The target is a DUF1836 domain-containing protein from Erysipelotrichaceae.

Target sequence: MENHALKELAIPRWEELPDLDLYMDQVLSYINSRLEPLSIGEEKTVLTSSMVNNYVKTNIVKPPVKKHYKRYHLAYLFVVMLMKRCFSLSEISRLIRVYSNIEDPERVSRDYNKFITVFESCLREMLETGHSDTEFIADPTLEQQIMINVIRTLCSKIWVQYSLRTVEENGTVTS

Starting binder sequence: MLSIEKLKRKIEEIEDLIELYGNAIMNTSKRRLKKAEEAKSPEEKERILEDIEKFIKLQLRYLKNSIESVLEN

Co-folded model of the target and the binder:
Amino acid sequence: MENHALKELAIPRWEELPDLDLYMDQVLSYINSRLEPLSIGEEKTVLTSSMVNNYVKTNIVKPPVKKHYKRYHLAYLFVVMLMKRCFSLSEISRLIRVYSNIEDPERVSRDYNKFITVFESCLREMLETGHSDTEFIADPTLEQQIMINVIRTLCSKIWVQYSLRTVEENGTVTS
Amino acid sequence: MLSIEKLKRKIEEIEDLIELYGNAIMNTSKRRLKKAEEAKSPEEKERILEDIEKFIKLQLRYLKNSIESVLEN
């Protein structure tokens, strides 16, 4: 996997998500094409129908309406697919409950955009400099501190996976 | 394509971006500047100062690109 592939990660913001009713296969295709850069070495980032069904069954993601998925399903699935890299489904359920403050749709879209923006910014910084200590939120509340640490954990894990692949490829090529 | 509601939404997203990157620049740079004041050598101090300027330029580039992306949608 090339350095530039991971740096080209561009998870859609809320306004860029399809505002259409989607069937399961379309959801999988949409999510997987945008998360492909996170498939590093043996670590694959692939959403399957059984995973989506399980997230609905465990109340991590709202059920579809008449077998159709909406923009908010895509947003939640992007976040879940990122968090799943480091956290159990039980932990993800608890984090979503803390993070999302579910009753305000406008707040959900803005919180989603902030999460993705901070995540991508931290990841780019990690890839450029090997660390990220950027303070995006002044005087964060406990809930905001939790979100920041989730993002840092994800970015650190991705950096390790990326760096290990690079070391292994260099050993393979030279040996 | 444009509507009052769509443009209002874009402005709100830009406000959030300015807040995020503004905090990044101000708070992070202030913390790192304190570290430069505590540097053990002139070489370490200069290195820290150069990294701060590079960091600010990078955050400004990200902010610019993010705002342009919002406006293009």

All structures and effects described here come from computation, not from experiment.

## Mutant 1: A24S

Introduce A24S and what you get is a steep decline in predicted binding. In the starting design, the binder's Ala24, in helix 1, rests against the target's Phe136 and forms a backbone-to-backbone hydrogen bond with its Glu135. With serine, the complex cannot be modelled reliably. A hydroxyl may be too polar or too bulky for so close a fit. Alanine stays.

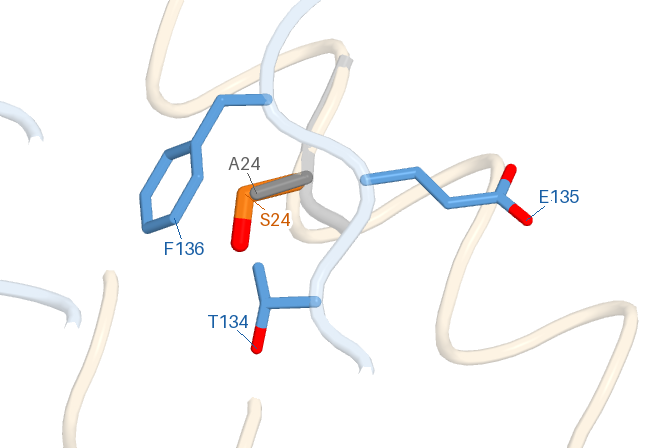
A24S near the target's Thr134, Glu135 and Phe136, with the old side chain gray, the new one orange and target residues blue. In every panel, a dashed line is a polar contact in that particular model; the text goes by what most predictions agree on, which may be fewer bonds.

## Mutant 2: S69R

All told, the S69R variant is predicted to bind the target more strongly. The binder's Ser69, in helix 2, only grazes the target's Glu16. Arginine is long enough to form a salt bridge with that glutamate and lie against the target's Arg13. These gains apparently outweigh bringing two positive charges together, and this mutant becomes the working design.

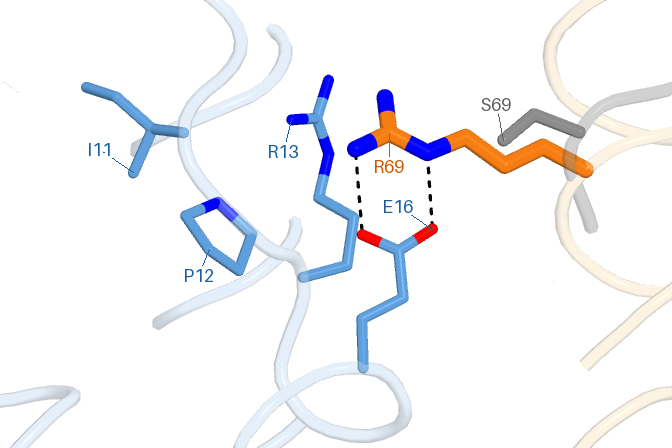
S69R beside the target's Ile11, Pro12, Arg13 and Glu16.

## Mutant 3: E12N+L20F

Predicted binding for E12N+L20F is far weaker than for the working design. In helix 1, the binder's Glu12 hardly meets the target's Arg110, whereas Leu20 nestles among the target's Lys114, Thr117, Val118 and Phe136. The mutant yields no dependable binding arrangement. Crowding by the phenylalanine ring is plausible, though the two edits cannot be separated. Neither is kept.

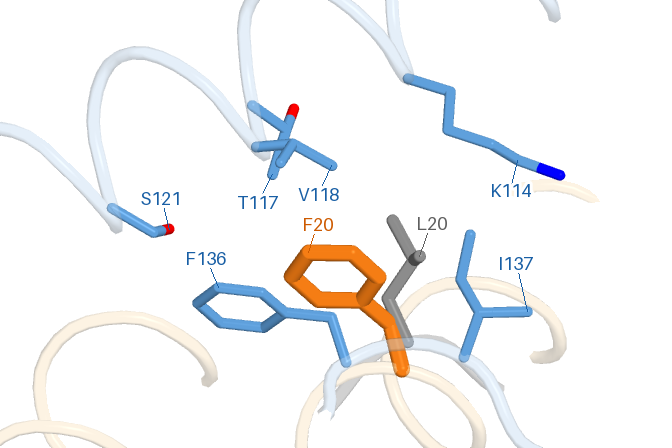
L20F among the target's Lys114, Thr117, Val118, Ser121, Phe136 and Ile137.

## Mutant 4: D16W+Y62L

Introduce D16W+Y62L and predicted binding hardly shifts. In helix 1, the binder's Asp16 gives up salt bridges to the target's Arg110 and Lys114, while tryptophan lies against Lys114 and Thr117. In helix 2, replacing Tyr62 removes a hydrogen bond to the target's Arg124, but leucine touches both Arg124 and Ser121.

Elsewhere, helix 2 gains contacts with the target's Glu125 and Glu128, and helix 1 loses some with Phe136. Gains and losses may cancel, and the working design is unchanged.

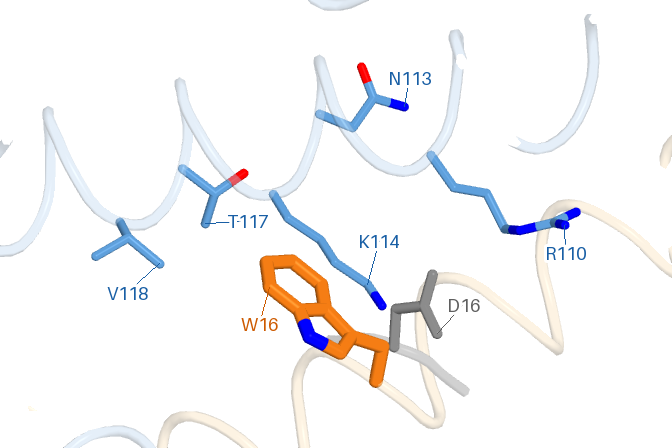
D16W near the target's Arg110, Asn113, Lys114, Thr117 and Val118.

## Mutant 5: E13Q+Y62F

The E13Q+Y62F variant is predicted to bind much more strongly. In helix 1, the binder's Glu13 hydrogen-bonds to the target's Asn113, whereas glutamine bonds to its Glu15. The neutral amide can donate a hydrogen bond to an acid that glutamate would repel.

At binder position 62, losing the hydroxyl removes the bond to the target's Arg124, but the ring now fits against Ser121, Arg124 and Glu125. The binder's Asn27 also gains a hydrogen bond to the backbone of the target's Glu135. Either edit could account for the improvement, and both enter the working design.

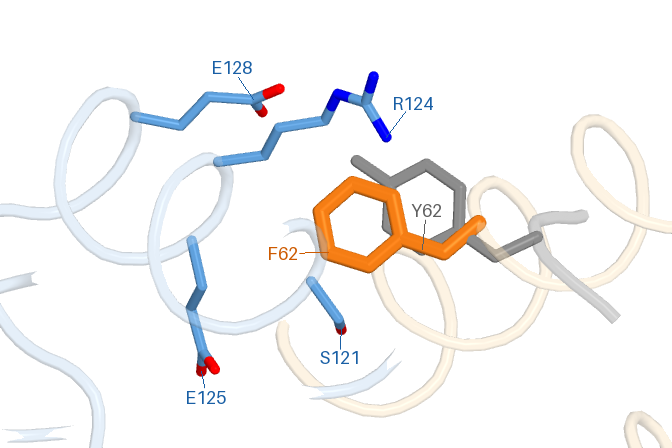
Y62F beside the target's Ser121, Arg124, Glu125 and Glu128.

## Mutant 6: R32K

Predicted binding strength for R32K seems level with the working design. The binder's Arg32, in helix 1, forms a salt bridge with the target's Asp133, and lysine does the same. A positive charge on a long side chain appears sufficient here. Arginine is retained.

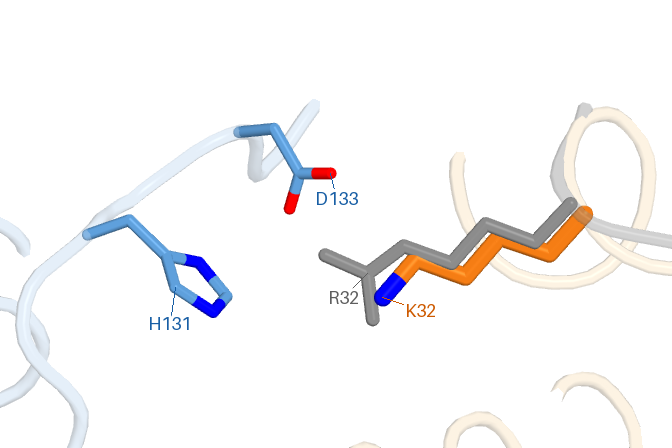
R32K near the target's His131 and Asp133.

## Mutant 7: R61Y

Introduce R61Y and what you get is a decline in predicted binding. The binder's Arg61, in helix 2, pairs with the target's Glu128, while uncharged tyrosine finds no lasting partner. Although the binder's Tyr21 regains contact with the target's Phe136, this single edit suggests that the salt bridge is worth more. Arg61 stays.

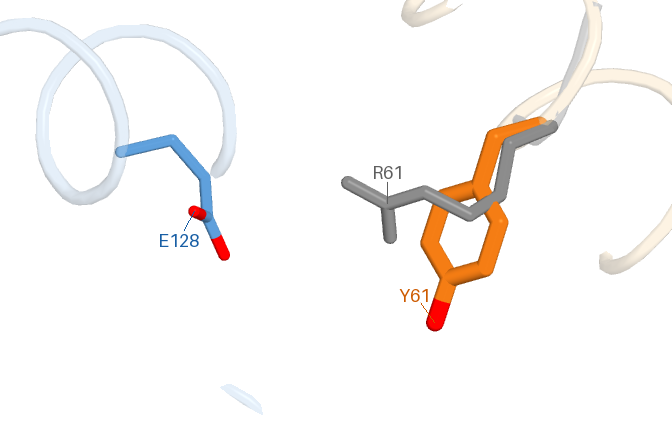
R61Y beside the target's Glu128.

## Mutant 8: R9L+R32W

All told, R9L+R32W is expected to bind more weakly. Neither arginine nor leucine at binder position 9, in helix 1, holds a steady contact with the target. At position 32, tryptophan only brushes the target's Asp133, and the binder's neighbouring Arg31 loses its salt bridge to that residue too. Losing both charge pairs is the likelier cause, although R9L may contribute. Both edits are dropped.

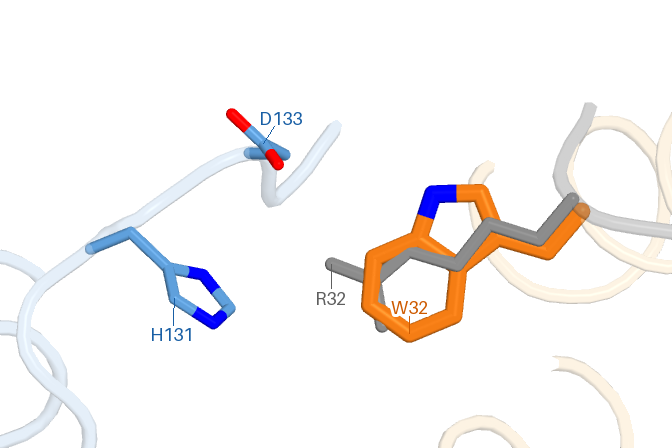
R32W near the target's His131 and Asp133.

## Mutant 9: F55I

Computed binding strength for F55I is lower than for the working design. The binder's Phe55, in helix 2, leans on the target's Thr134, but isoleucine scarcely reaches Thr134 or Glu125. A shorter, branched side chain probably cannot span the gap as the ring does. The edit is set aside.

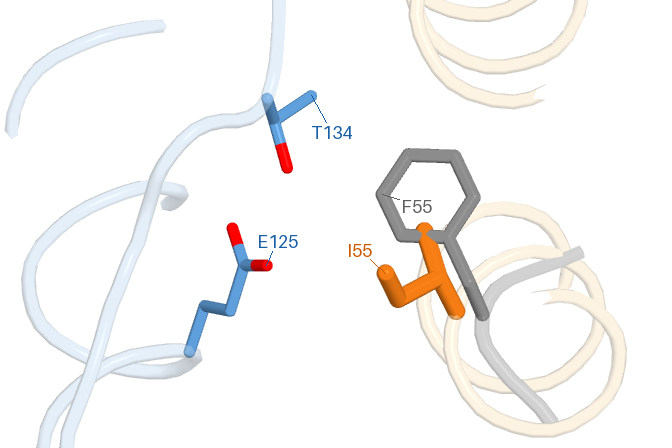
F55I near the target's Glu125 and Thr134.

## Mutant 10: Y21F+R31E

Introduce Y21F+R31E and predicted binding falls. Both positions lie in helix 1. Phenylalanine preserves the contacts of the binder's Tyr21 with the target's Thr117 and Ser121 and adds one with Phe136.

The binder's Arg31, however, forms salt bridges with the target's Asp133 and Glu135 and a hydrogen bond to the Asp133 backbone. Glutamate keeps none of these. Reversing the charge beside an acidic loop probably explains the decline, though neither edit is tested alone. Neither is carried forward.

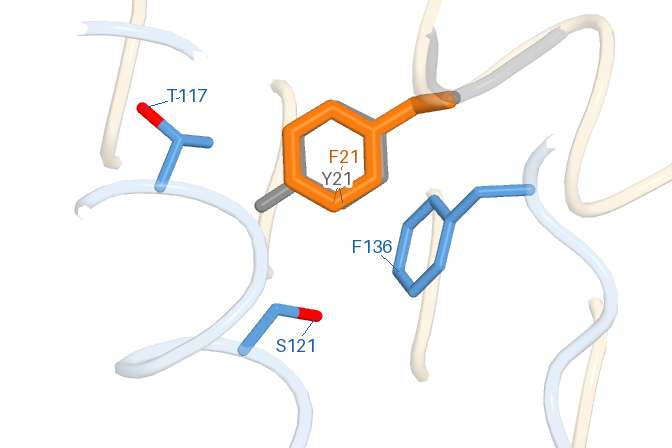
Y21F against the target's Thr117, Ser121 and Phe136.

## Mutant 11: Q59M+R61P

The Q59M+R61P variant is predicted to bind more weakly. In helix 2, methionine settles against the target's Glu125, which the binder's Gln59 only skims. Proline at binder position 61 removes the salt bridge to the target's Glu128, as tyrosine did, and may also distort the helix. The binder's Asn27 and Phe62 lose contacts as well. Any benefit from methionine is hidden, and the working design stands.

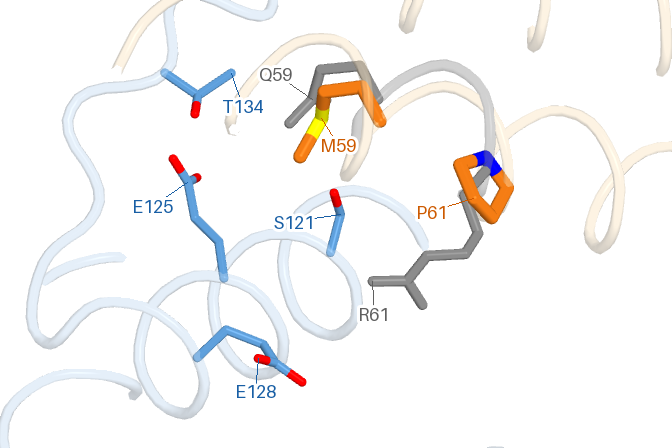
Q59M+R61P near the target's Ser121, Glu125, Glu128 and Thr134.

## Mutant 12: D16M+R61Y

Predicted binding for D16M+R61Y is far below that of the working design. Methionine at binder position 16 trades the salt bridge with the target's Arg110 for contact with Asn113 and Lys114. Tyrosine at position 61 again loses the target's Glu128.

R61Y alone costs less, so D16M appears to add to the damage. Yet D16W+Y62L was tolerated in an earlier design, so the value of aspartate may depend on its replacement and surroundings. Both edits are discarded.

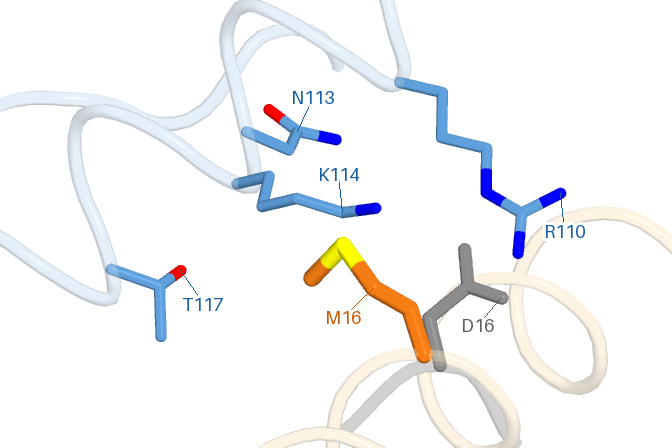
D16M near the target's Arg110, Asn113, Lys114 and Thr117.

## Mutant 13: F55H+S66N

Introduce F55H+S66N and what you get is an improvement in predicted binding. Histidine keeps a flat ring at binder position 55 and turns simple contact with the target's Thr134 into a hydrogen bond. Further along helix 2, the binder's Ser66 has no steady partner, but the longer asparagine hydrogen-bonds to the target's Arg13. The binder's Tyr21 also recovers contact with the target's Phe136. Either new bond may help, and both edits join the working design.

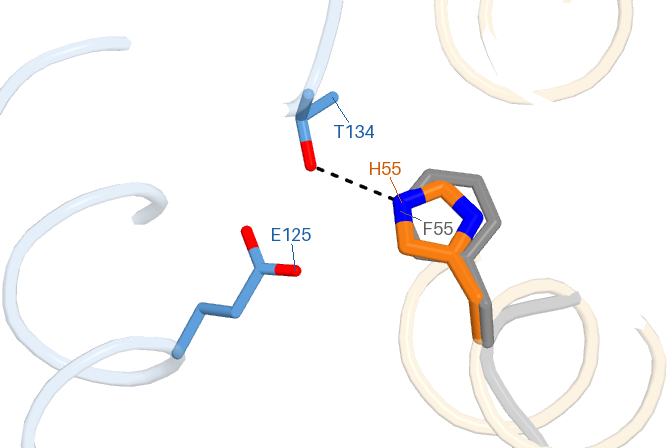
F55H beside the target's Glu125 and Thr134.

## Mutant 14: T28R+R69F

All told, T28R+R69F is predicted to bind far more weakly. In the working design, the binder's Thr28, in helix 1, hydrogen-bonds to the backbone of the target's Glu135. The binder's Arg69 bonds to the backbone of the target's Ala10 and pairs with its Glu16.

No trustworthy complex emerges for the mutant. Arginine may crowd the loop, and a phenylalanine side chain can make neither polar interaction, but their shares of the loss are unknown. Neither edit is kept.

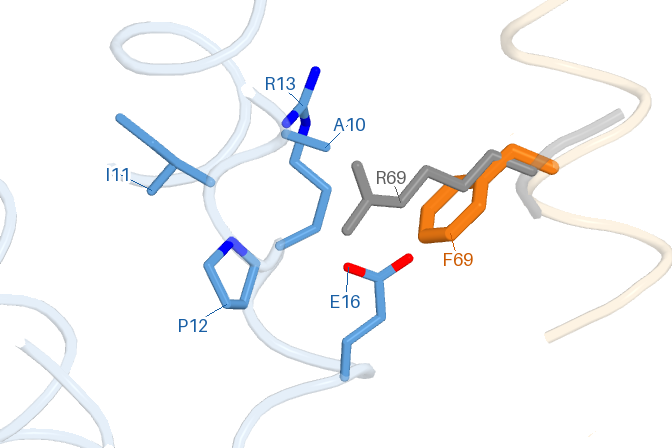
R69F, with the variant laid onto the earlier design's pose, near the target's Ala10, Ile11, Pro12, Arg13 and Glu16.

## Mutant 15: Q13M+L17P

Computed binding for Q13M+L17P is much weaker than for the working design. Methionine at binder position 13 still touches the target's Glu15 but loses the hydrogen bond. The binder's Leu17 has only a glancing contact with the target's Thr117, and proline has no steady one.

Proline lacks the backbone hydrogen that a helix needs, so it may bend helix 1. The binder's distant Arg69 also lets go of the target's Ala10, hinting at a wider disturbance. The pair is rejected.

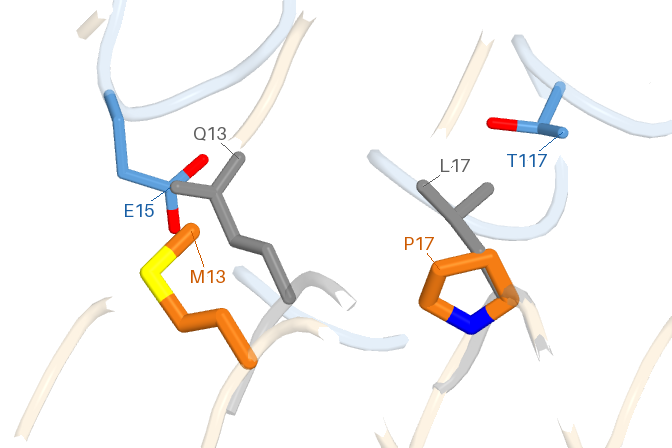
Q13M+L17P near the target's Glu15 and Thr117.

## Mutant 16: R32W+R69K

Introduce R32W+R69K and predicted binding declines. Tryptophan at binder position 32 again forfeits the salt bridge to the target's Asp133. Lysine at position 69 remains near the target's positive Arg13 but loses arginine's links to Ala10 and Glu16. Unlike at position 32, keeping the charge does not keep the contacts, perhaps because arginine reaches further and offers more hydrogen-bond donors. Either edit could be responsible, and both arginines stay.

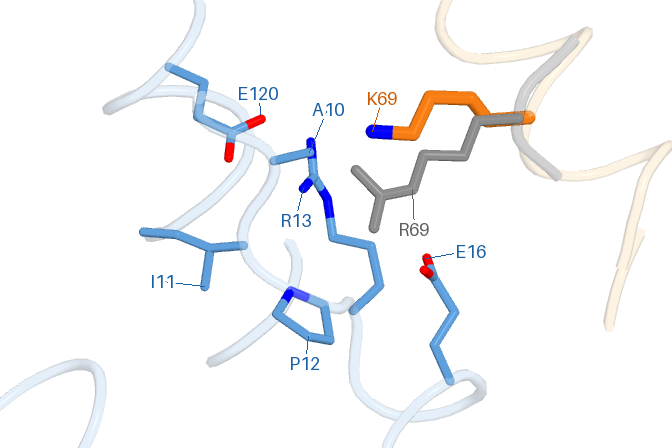
R69K near the target's Ala10, Pro12, Arg13, Glu16 and Glu120.

## Mutant 17: L20H+N66S

The L20H+N66S variant is expected to bind far more weakly. Histidine at binder position 20 retains leucine's contacts with the target's Thr117, Val118 and Phe136 and adds a hydrogen bond to Ser121. Serine at binder position 66 bonds to the target's Arg124 instead of Arg13.

Meanwhile, the binder's Gln13 and Asp16 lose their partners, the target's Glu15 and Arg110. A polar ring in a largely hydrophobic patch may shift the binder, though the edits are not separated here. The working design is unchanged.

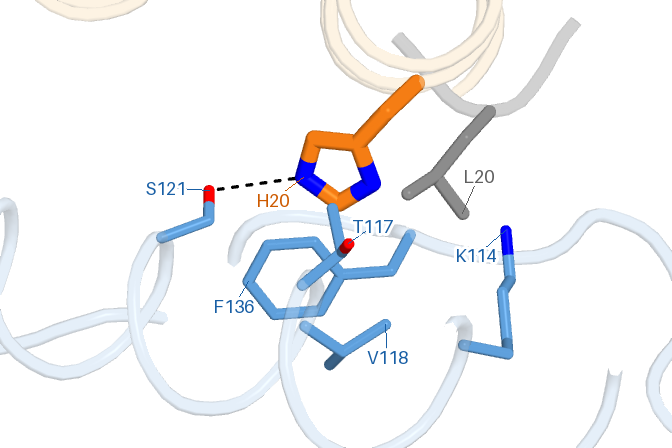
L20H among the target's Lys114, Thr117, Val118, Ser121 and Phe136.

## Mutant 18: H55T

Predicted binding strength for H55T is lower than for the working design. The binder's His55 hydrogen-bonds to the target's Thr134, while threonine only grazes Thr134 and Glu125. The binder's Asn27 and Arg69 also lose hydrogen bonds to the target's backbone. Threonine is short and branched like isoleucine, which suggests that polarity is little use here without reach. Histidine stays.

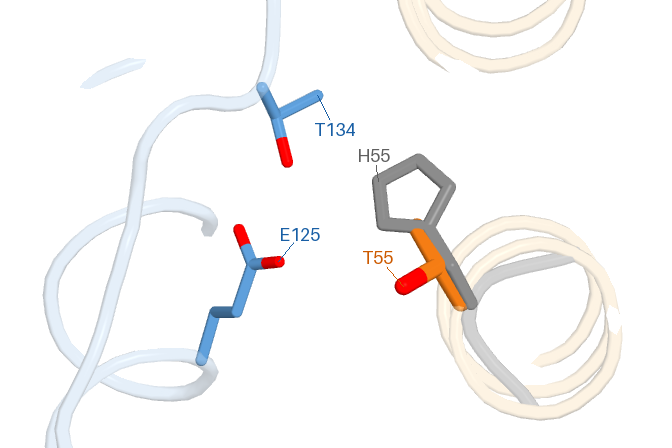
H55T near the target's Glu125 and Thr134.

## The final design and what the target wants

The best design is mutant 13, which carries E13Q+F55H+Y62F+S66N+S69R. It is predicted to bind far more strongly than the start, with a confidently modelled interface.

Final binder sequence: MLSIEKLKRKIEQIEDLIELYGNAIMNTSKRRLKKAEEAKSPEEKERILEDIEKHIKLQLRFLKNNIERVLEN

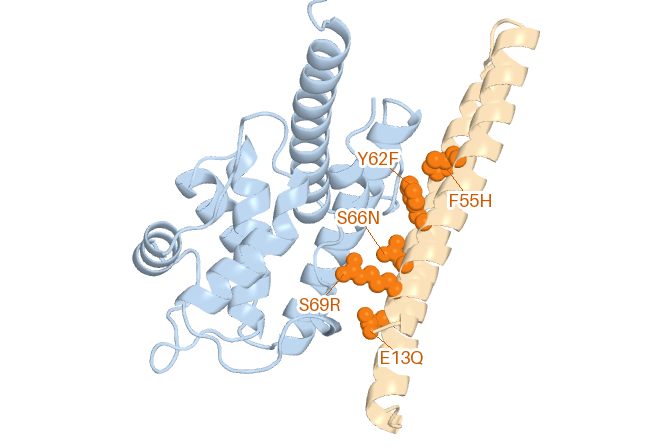
The whole final complex, with the target pale blue, the binder pale orange and the side chains that differ from the start as orange spheres.

At the centre, the predictions favor the binder's Leu20, Tyr21 and small Ala24 against the patch formed by the target's Thr117, Val118, Ser121 and Phe136. Beside them, the binder's Asn27 and Thr28 hydrogen-bond to the backbone of the target's Glu135.

Around this core, they favor complementary charges. The binder's Arg31 meets the target's Asp133 and Glu135, arginine or lysine at position 32 meets Asp133, and Arg61 meets Glu128. The binder's Arg69 holds the target's Glu16 and Ala10, while the binder's Asp16 faces the target's Arg110.

They also favor a ring at binder position 55, with histidine bonding to the target's Thr134, and phenylalanine at position 62 against the target's Ser121, Arg124 and Glu125. The binder's amides Gln13 and Asn66 suit the target's Glu15 and Arg13, respectively. His55, Phe62, Gln13 and Asn66 all arrived in paired edits, so their individual value is less certain.

The predictions argue against serine at binder position 24, short branched residues at 55 and loss of the charge at 61. From paired edits, they more tentatively discourage rings at 20, a bulky residue at 28, removing the positive charge at 31 or 32, replacing Arg69, and proline within either helix.